The target is a Cdc37 Hsp90 binding domain-containing protein from Rotaria socialis.

Target sequence: MVGMIVLRVVQQNQLNLEKYGKCLDFDKSQQILEENIVLVCQEAYDYLVRWSINIAMDDDFVGMARVSNQALVIEFILKLIKNKKDGTIECTKAFFRRILTDGRYREDFRSEHHMLEQHINKRAQQQNGTVEAEDEKD

Starting minibinder: MIEEAFEEFEEFAKKNPNIPIVQMAFSIFLLALRQLGVSDERLEYYRERFDRKIKEIKEERKRKR

In silico complex, binder last:
């Protein structure tokens, strides 16, 4: 009975998170996160990164770039929350305002995204057995 | 109840060869618990416990081949 409630919540969050992960533009991304603010959390980031790895394992690098971009958005917002002591909604709005108006911030984001993509591709190759895996940490 | 659901994930992990898929499903499970009001402390406890289980499973699979 309680397990059914948890399963329903899991399914709803998965649908919303996949909608967010496939989103291509910042205005719509902001809308989804503000309407589903629970998605701005470490667990959603982890899901999107794992999903990106699976996409890369299928050699769909365009799809991986799309979903990993959305994961990085969440990570940047989480860093703002940690550093600014503002609430999640305020930090979400702040990220999207700044990414639209500050070219240096956009450059930092793109650089971090490139590094994340390289990590994801390496992880995907390790899972496919292409590269000797050093499967480290907990 | 949460404990029972968590134990089902552990059994799922033991039977599923695709660890990335299992970890992805577990991330959504934790998100659901957060949405239901489970504290950060309890979420961290389950995360650490699950990570230990995954490490255990990976080592067991290495011994089999």
């Amino acid at each position: 009975m309680v397990g059914m409630i948890v399963l329903r919540v899991v399914q709803q969050n998965q649908l919303n998170l996949e909608k967010y992960g496939k989103c291509l533009d910042f205005d719509k991304s902001q809308q989804i996160l503000e309407e589903n603010i629970v998605l701005v959390c470490q667990e959603a980031y982890d899901y999107l990164v794992r999903w990106s790895i699976n996409i890369a394992m299928d050699d769909d690098f365009v799809g991986m770039a799309r979903v990993s971009n959305q994961a990085l958005v969440i990570e940047f917002i989480l860093k703002l929350i940690k550093n600014k002591k503002d609430g999640t909604i305020e930090c979400t709005k702040a990220f999207f305002r700044r990414i639209l108006t500050d070219g240096r911030y956009r450059e930092d984001f793109r650089s971090e995204h490139h590094m994340l993509e390289q990590h994801i591709n390496k992880r995907a190759q390790q899972q496919n057995g292409t590269v000797e895996a050093e499967d480290e940490k907990d | 109840m949460i404990e029972e659901a968590f134990e089902e994930f552990e059994e799922f992990a033991k039977k599923n060869p695709n660890i990335p898929i299992v970890q992805m499903a577990f991330s959504i499970f934790l998100l659901a618990l957060r949405q239901l009001g489970v504290s950060d402390e309890r979420l961290e406890y389950y995360r650490e416990r699950f990570d230990r289980k995954i490490k255990e499973i990976k080592e067991e699979r290495k011994r089999k081949r």

All structures and binding outcomes here are computed predictions rather than measurements.

Trial 1 mutates binder Ile28 to Leu, in helix 2, and Arg65 to Glu, at the C-terminus. Neither old residue has known contacts, because the starting design cannot be placed reliably on the target. The pair is predicted to improve binding greatly, and this design becomes the incumbent, the best so far. Leu28 nestles against target Val10, Gln14 and Tyr47, while Glu65 finds no lasting partner. Leucine branches farther from the backbone than isoleucine and may fit this site better, though the trial does not separate the mutations.

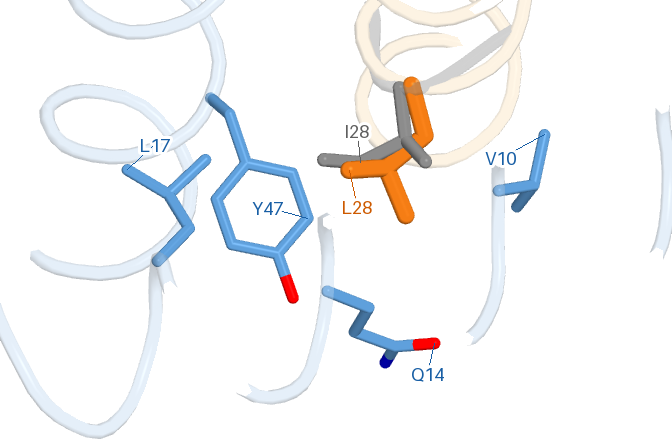
Ile28 to Leu near target Val10, Gln14, Leu17 and Tyr47, with the old side chain gray, the new one orange and target residues blue. Throughout, dashed lines are the polar contacts of just the one model drawn; the text goes by what most predictions agree on, which may be fewer bonds.

Trial 2 changes Ser27 to Val and Arg34 to Tyr, both in helix 2. Ser27 rests against target Tyr47, and Arg34 lies on target Cys41 while forming a salt bridge with Glu43. Predicted affinity is much lower, so the incumbent stays. The variant has no reliable placement. Losing the salt bridge is a plausible cause, but the valine may share the blame.

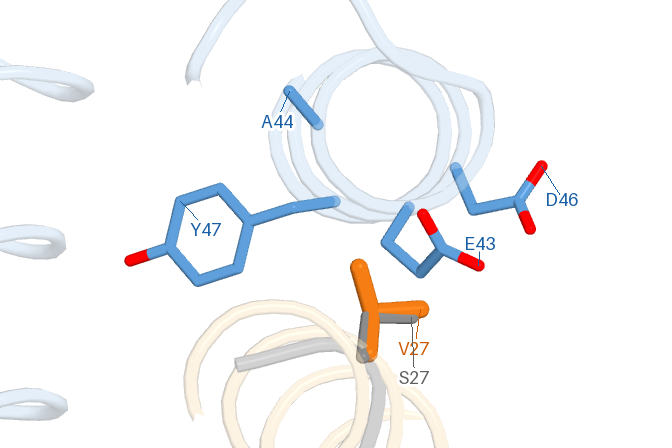
Ser27 to Val, drawn on the incumbent's pose near target Glu43, Asp46 and Tyr47.

Trial 3 combines Leu28 to Trp, Leu31 to His and, in helix 3, Arg47 to Ser. Leu28 contacts target Val10, Gln14 and Tyr47, Leu31 contacts target Asn13 and Val38, and Arg47 pairs with target Glu43 and Asp46. The predicted effect is strongly negative, and the set is dropped. No dependable complex emerges. Crowding by tryptophan, a polar histidine beside a hydrophobic surface and the missing charge could each contribute.

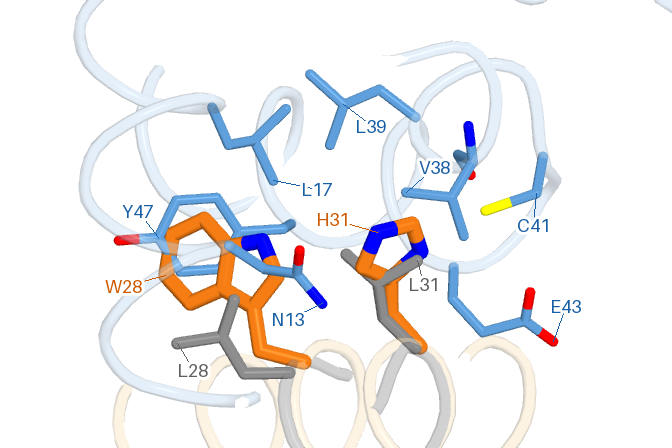
Leu28 to Trp and Leu31 to His, drawn on the incumbent's pose near target Asn13, Leu17, Val38 and Tyr47.

Trial 4 mutates Ser27 to Asp, replacing the small side chain that leans on target Tyr47. This is predicted to be helpful, and Asp27 enters the incumbent. It forms a salt bridge with target Arg50, hydrogen-bonds to the backbone of Tyr47, and lies against both Tyr47 and Asp46. The new polar interactions appear to outweigh the nearby negative charge of Asp46 and a lost contact between binder Leu36 and target Ile5.

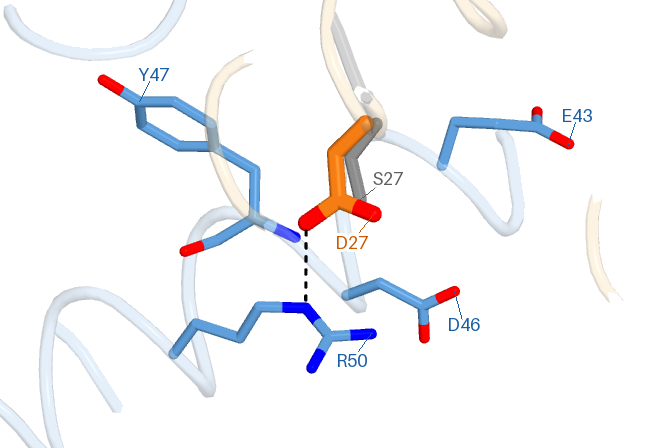
Ser27 to Asp among target Glu43, Asp46, Tyr47 and Arg50.

Trial 5 changes Met1 to Ser, Phe9 to Leu and Met24 to Gln. The N-terminal Met1 touches target Val2, Phe9 in helix 1 has no consistent partner, and Met24 in helix 2 lies across target Tyr47, Arg50 and Trp51. Together they are expected to hurt and are not kept. Gln24 retains those neighbors and adds a hydrogen bond to target Asn54, Ser1 only grazes the target, and Leu9 stays clear of it. Binder Leu36 gains contact with target Ile5 and Val9, while binder Phe29 loses target Val6. A polar amide may suit the aromatic patch less well than methionine, although that mutation is not isolated.

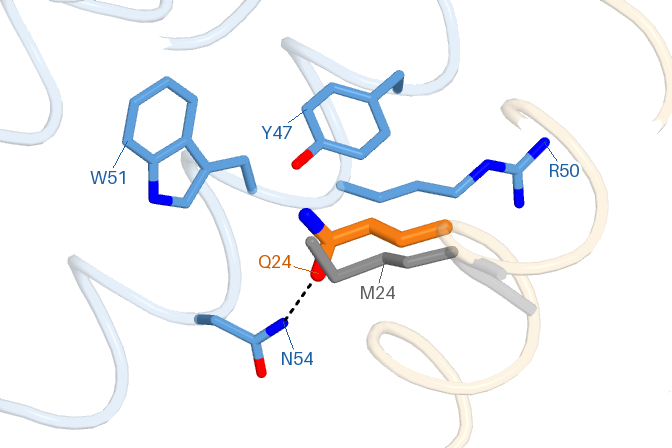
Met24 to Gln beside target Tyr47, Arg50, Trp51 and Asn54.

Trial 6 mutates Leu30 to Ile, at a helix 2 position that sits against target Glu43. Predicted affinity is lower, and the leucine remains. Ile30 still touches Glu43, but binder Arg34 loses target Cys41 while binder Leu36 regains target Ile5. Branching next to the backbone may disturb the helix or its seating, though the contacts give no firm explanation.

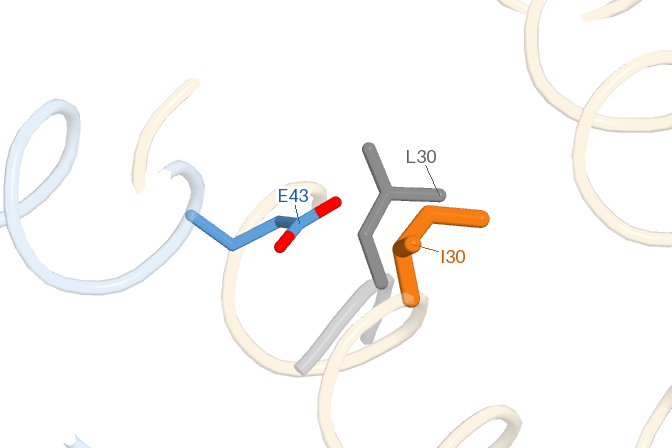
Leu30 to Ile next to target Glu43.

Trial 7 tests Arg34 to Gln alone. The arginine covers target Cys41 and pairs with Glu43. The mutation is predicted to be very harmful and is discarded. The binder no longer settles into a trustworthy pose. Glutamine is polar but shorter and uncharged, which suggests that this position needs a positive charge able to reach target Glu43.

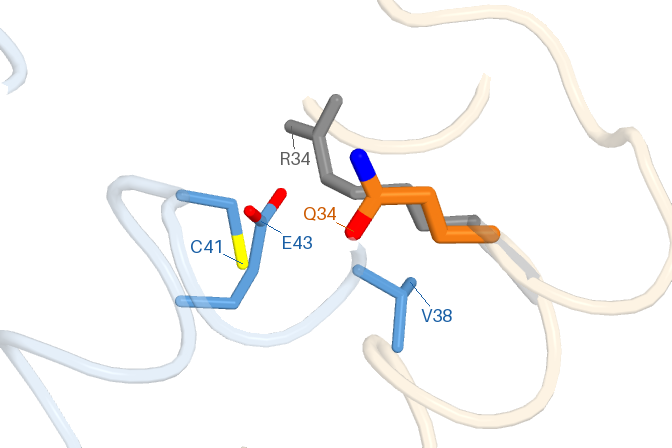
Arg34 to Gln near target Val38, Cys41 and Glu43.

Trial 8 makes three mutations in helix 2: Pro20 to Met, Leu30 to Glu and Arg34 to Lys. Pro20 just brushes target Asn54, Leu30 touches target Glu43, and Arg34 engages target Cys41 and Glu43. The combination is predicted to be harmless but no real gain, so the incumbent stands. Met20 reaches target Arg50, Ile53, Asn54 and Gln127, Lys34 preserves the salt bridge, and binder Ala5 picks up target Gly3, Val6 and Leu7. However, Glu30 puts a negative charge beside target Glu43, and binder Arg47 loses its bridge to that residue. Gains and losses may cancel. The tolerance of lysine supports the idea that charge matters at position 34.

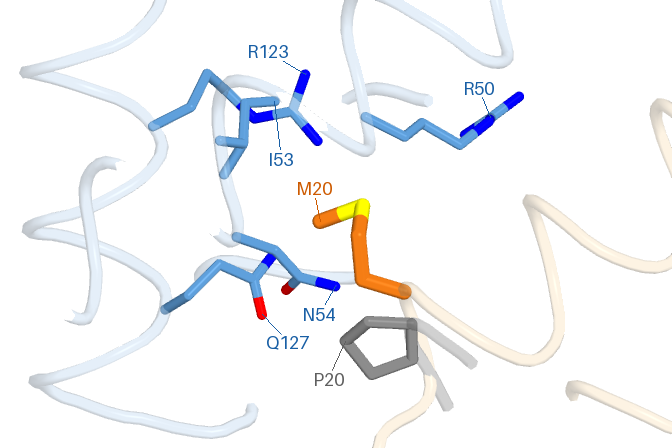
Pro20 to Met near target Arg50, Ile53, Asn54 and Gln127.

Trial 9 changes Leu28 to Thr, where the leucine spans target Val10, Gln14 and Tyr47. This is predicted to impair binding severely, and Leu28 stays. Threonine touches only Tyr47, apparently too short and polar to fill the site. Like the original isoleucine, it also branches next to the backbone, so shape probably matters along with hydrophobicity.

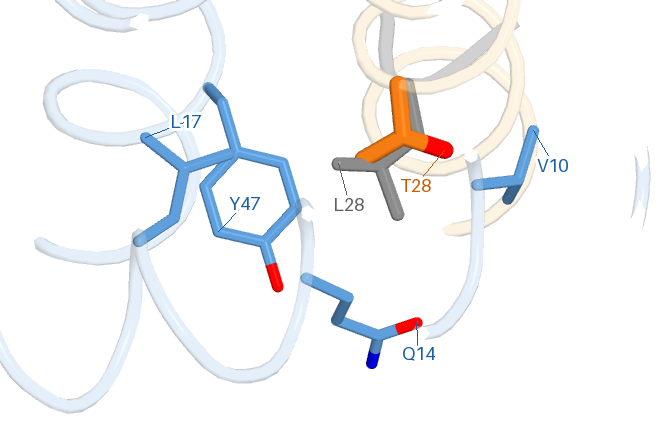
Leu28 to Thr among target Val10, Gln14, Leu17 and Tyr47.

Trial 10 combines Pro20 to Asp, Met24 to Ser and Gln35 to Asn. Pro20 skims target Asn54, and Met24 covers target Tyr47, Arg50 and Trp51. Gln35, late in helix 2, lies against target Val9 and Val38 and hydrogen-bonds to Asn13. The set is expected to hurt considerably and is rejected. The model finds no convincing arrangement for the complex. Serine would leave the aromatic patch exposed, asparagine may fall short of target Asn13, and aspartate offers little hydrophobic surface, but their shares are unknown.

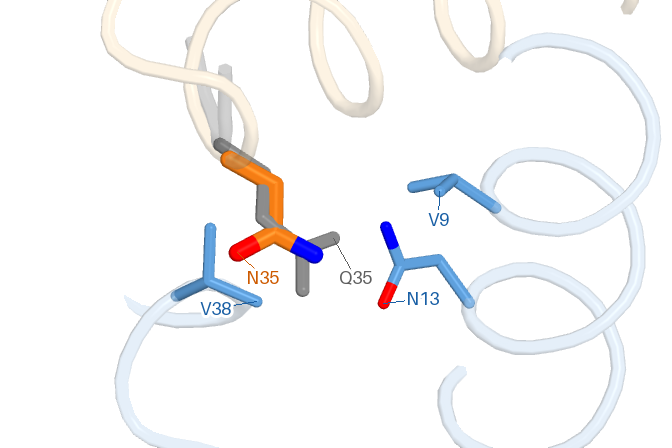
Gln35 to Asn near target Val9, Asn13 and Val38.

Trial 11 mutates Pro20 to Tyr, Met24 to His and Arg47 to Lys. Pro20 makes glancing contact with target Asn54, Met24 sits on target Tyr47, Arg50 and Trp51, and Arg47 pairs with target Glu43. Predicted affinity is far lower, leaving the incumbent in place. The pose is too uncertain to yield contacts. Since lysine keeps the charge, the rigid rings on neighboring helical turns are the likelier cause, though neither is tested alone.

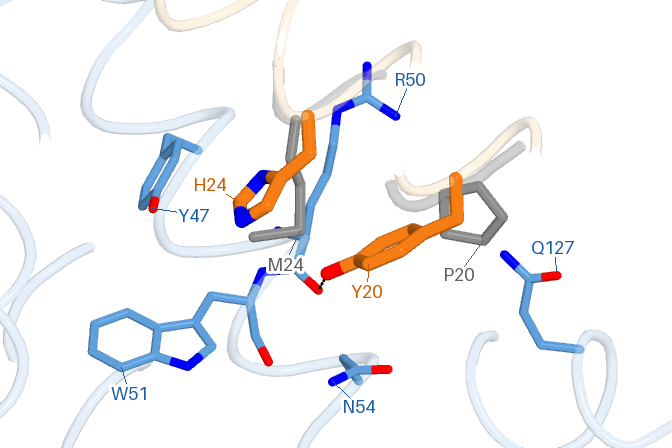
Pro20 to Tyr and Met24 to His near target Tyr47, Arg50, Trp51 and Asn54.

Trial 12 changes Pro20 to Ile, at the start of helix 2, where proline scarcely reaches target Asn54. The predicted effect is positive, and Ile20 is carried forward. It rests against target Arg50, Ile53 and Gln127, much as methionine does in trial 8. A nonpolar, nonaromatic side chain seems to extend the interface usefully over Ile53 and the hydrocarbon portions of its polar neighbors.

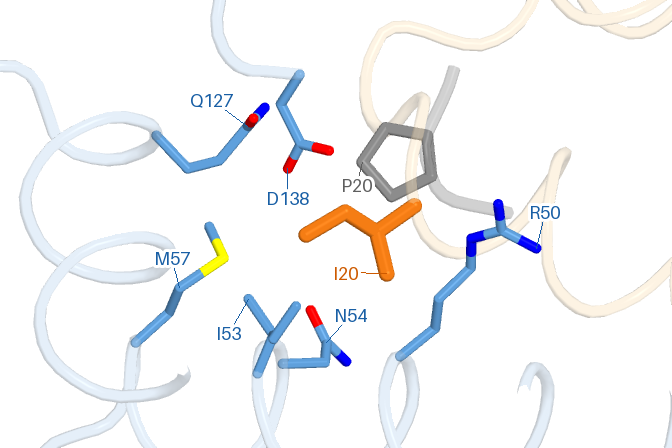
Pro20 to Ile near target Arg50, Ile53, Asn54, Met57 and Gln127.

Trial 13 tests Met1 to Ser alone, replacing the residue that touches target Val2. The predicted effect is neutral, and the incumbent is unchanged. Ser1 holds no persistent contact, so this meeting of chain ends probably contributes little. That also points toward the other two mutations as the source of the loss in trial 5.

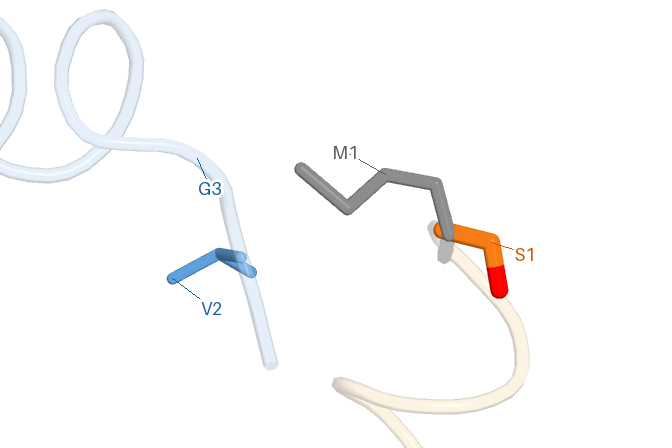
Met1 to Ser beside target Val2 and Gly3.

Trial 14 pairs Met1 to Val with Asp27 to Val. Met1 touches target Val2, while Asp27 lies by target Asp46, bonds to the Tyr47 backbone and pairs with Arg50. The pair is predicted to be harmful and is set aside. Val1 only skims target Val2 and Gly3. Val27 still contacts target Asp46 and Tyr47 but makes neither polar interaction. Binder Leu30 and Leu31 also lose target Glu43 and Val38, respectively, although binder Leu36 gains target Val6. Given the apparent tolerance at position 1, removing the aspartate is the likely cause.

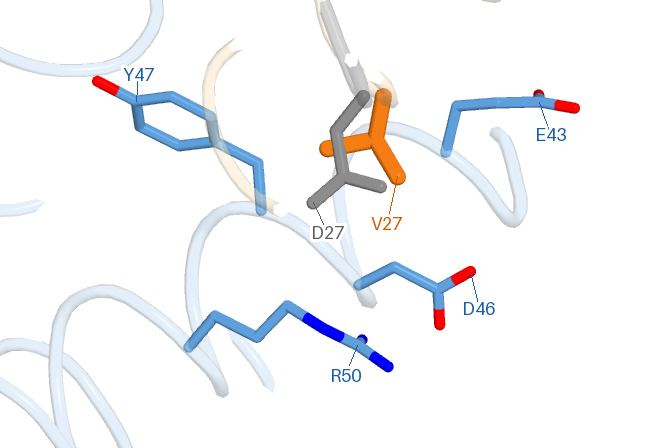
Asp27 to Val among target Glu43, Asp46, Tyr47 and Arg50.

Trial 15 mutates Gln23 to Phe, at a helix 2 position alongside target Arg50. This is predicted to impair binding, so Gln23 stays. Phe23 also lies against Arg50, and binder Leu36 gains target Val6, so the contacts do not explain the decline. A polar side chain may simply suit this charged surface better.

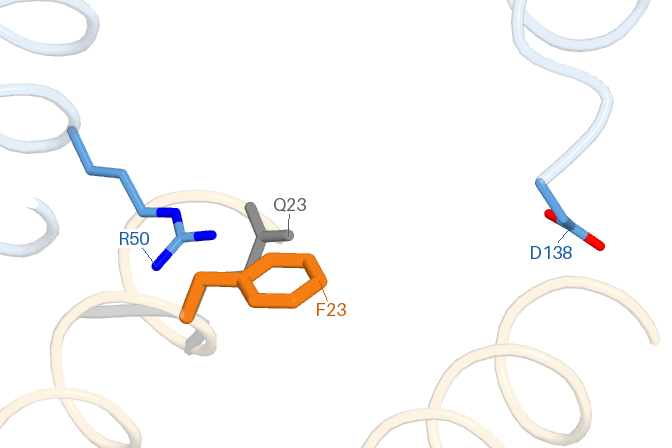
Gln23 to Phe near target Arg50 and Asp138.

Trial 16 changes Met24 to Trp, where the methionine fits against target Tyr47, Arg50 and Trp51. The predicted effect is strongly negative, and the mutation is dropped. No credible binding geometry remains, perhaps because the large ring cannot fit. The designs with glutamine, serine or histidine here also fare worse, albeit with other mutations present, suggesting a preference for a slender, flexible, nonpolar chain.

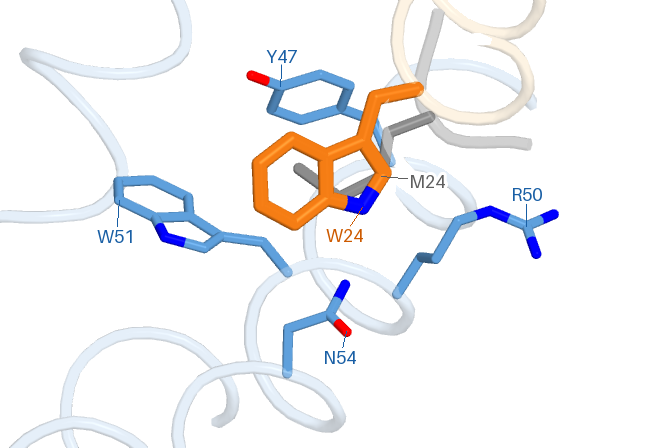
Met24 to Trp near target Tyr47, Arg50, Trp51 and Asn54.

Trial 17 combines Met1 to Ser, Leu43 to Arg and Glu65 to Gln. Met1 touches target Val2, binder Leu43 in helix 3 lightly brushes target Glu43, and Glu65 has no regular partner. The set is expected to help and becomes the incumbent. Ser1 and Arg43 only graze the target, and Gln65 remains free. In helix 1, however, binder Ala5 now meets target Val6, and binder Phe9 meets target Leu7 and Val10. The serine is neutral alone, so the gain probably involves the other mutations. Both make the binder more positive, which could suit the acidic target patch, but no new salt bridge appears and the cause remains uncertain.

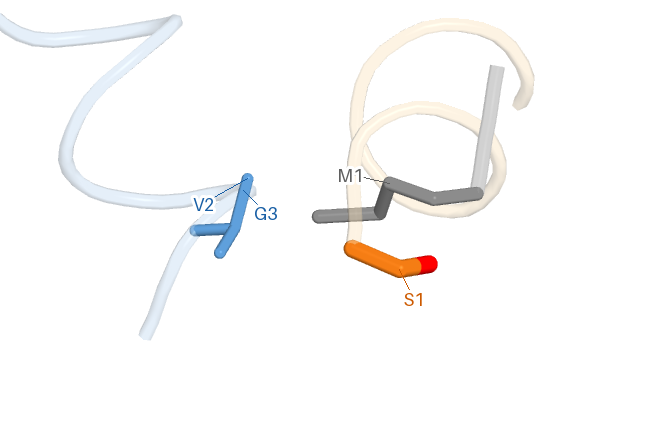
Met1 to Ser near target Val2 and Gly3.

The design from trial 17 is the overall best, with a confidently modelled interface and much higher predicted affinity than the start. It carries Met1 to Ser, Pro20 to Ile, Ser27 to Asp, Ile28 to Leu, Leu43 to Arg and Arg65 to Gln.

Final minibinder: SIEEAFEEFEEFAKKNPNIIIVQMAFDLFLLALRQLGVSDERREYYRERFDRKIKEIKEERKRKQ

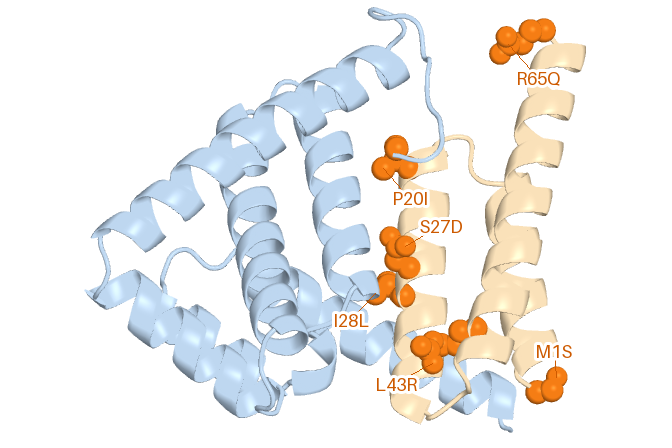
The whole final complex, with the target pale blue, the binder pale orange and side chains that differ from the start as orange spheres.

For this target, the predictions favor an interface carried mainly by binder helix 2. They favor leucine at 28 against target Val10, Gln14 and Tyr47, methionine at 24 over target Tyr47, Arg50 and Trp51, and an aliphatic residue such as isoleucine at 20 near target Arg50 and Gln127. Charge matters too: aspartate at 27 pairs with target Arg50, and arginine at 34, or possibly lysine, pairs with target Glu43.

The modelled interface also uses binder Ala5, Phe9, Phe29, Ala32, Leu33 and Leu36 to cover the hydrophobic stretch from target Ile5 to Val10. Binder Leu31 and Gln35 meet target Asn13 and Val38, and binder Asn18 hydrogen-bonds to target Asn54. None of these is tested singly.

The predictions argue against bulky rings or polar replacements at binder position 24, a short polar residue at 28, an uncharged residue at 34, valine at 27, isoleucine at 30 and phenylalanine at 23. The chain ends make little contact and appear to offer the most freedom.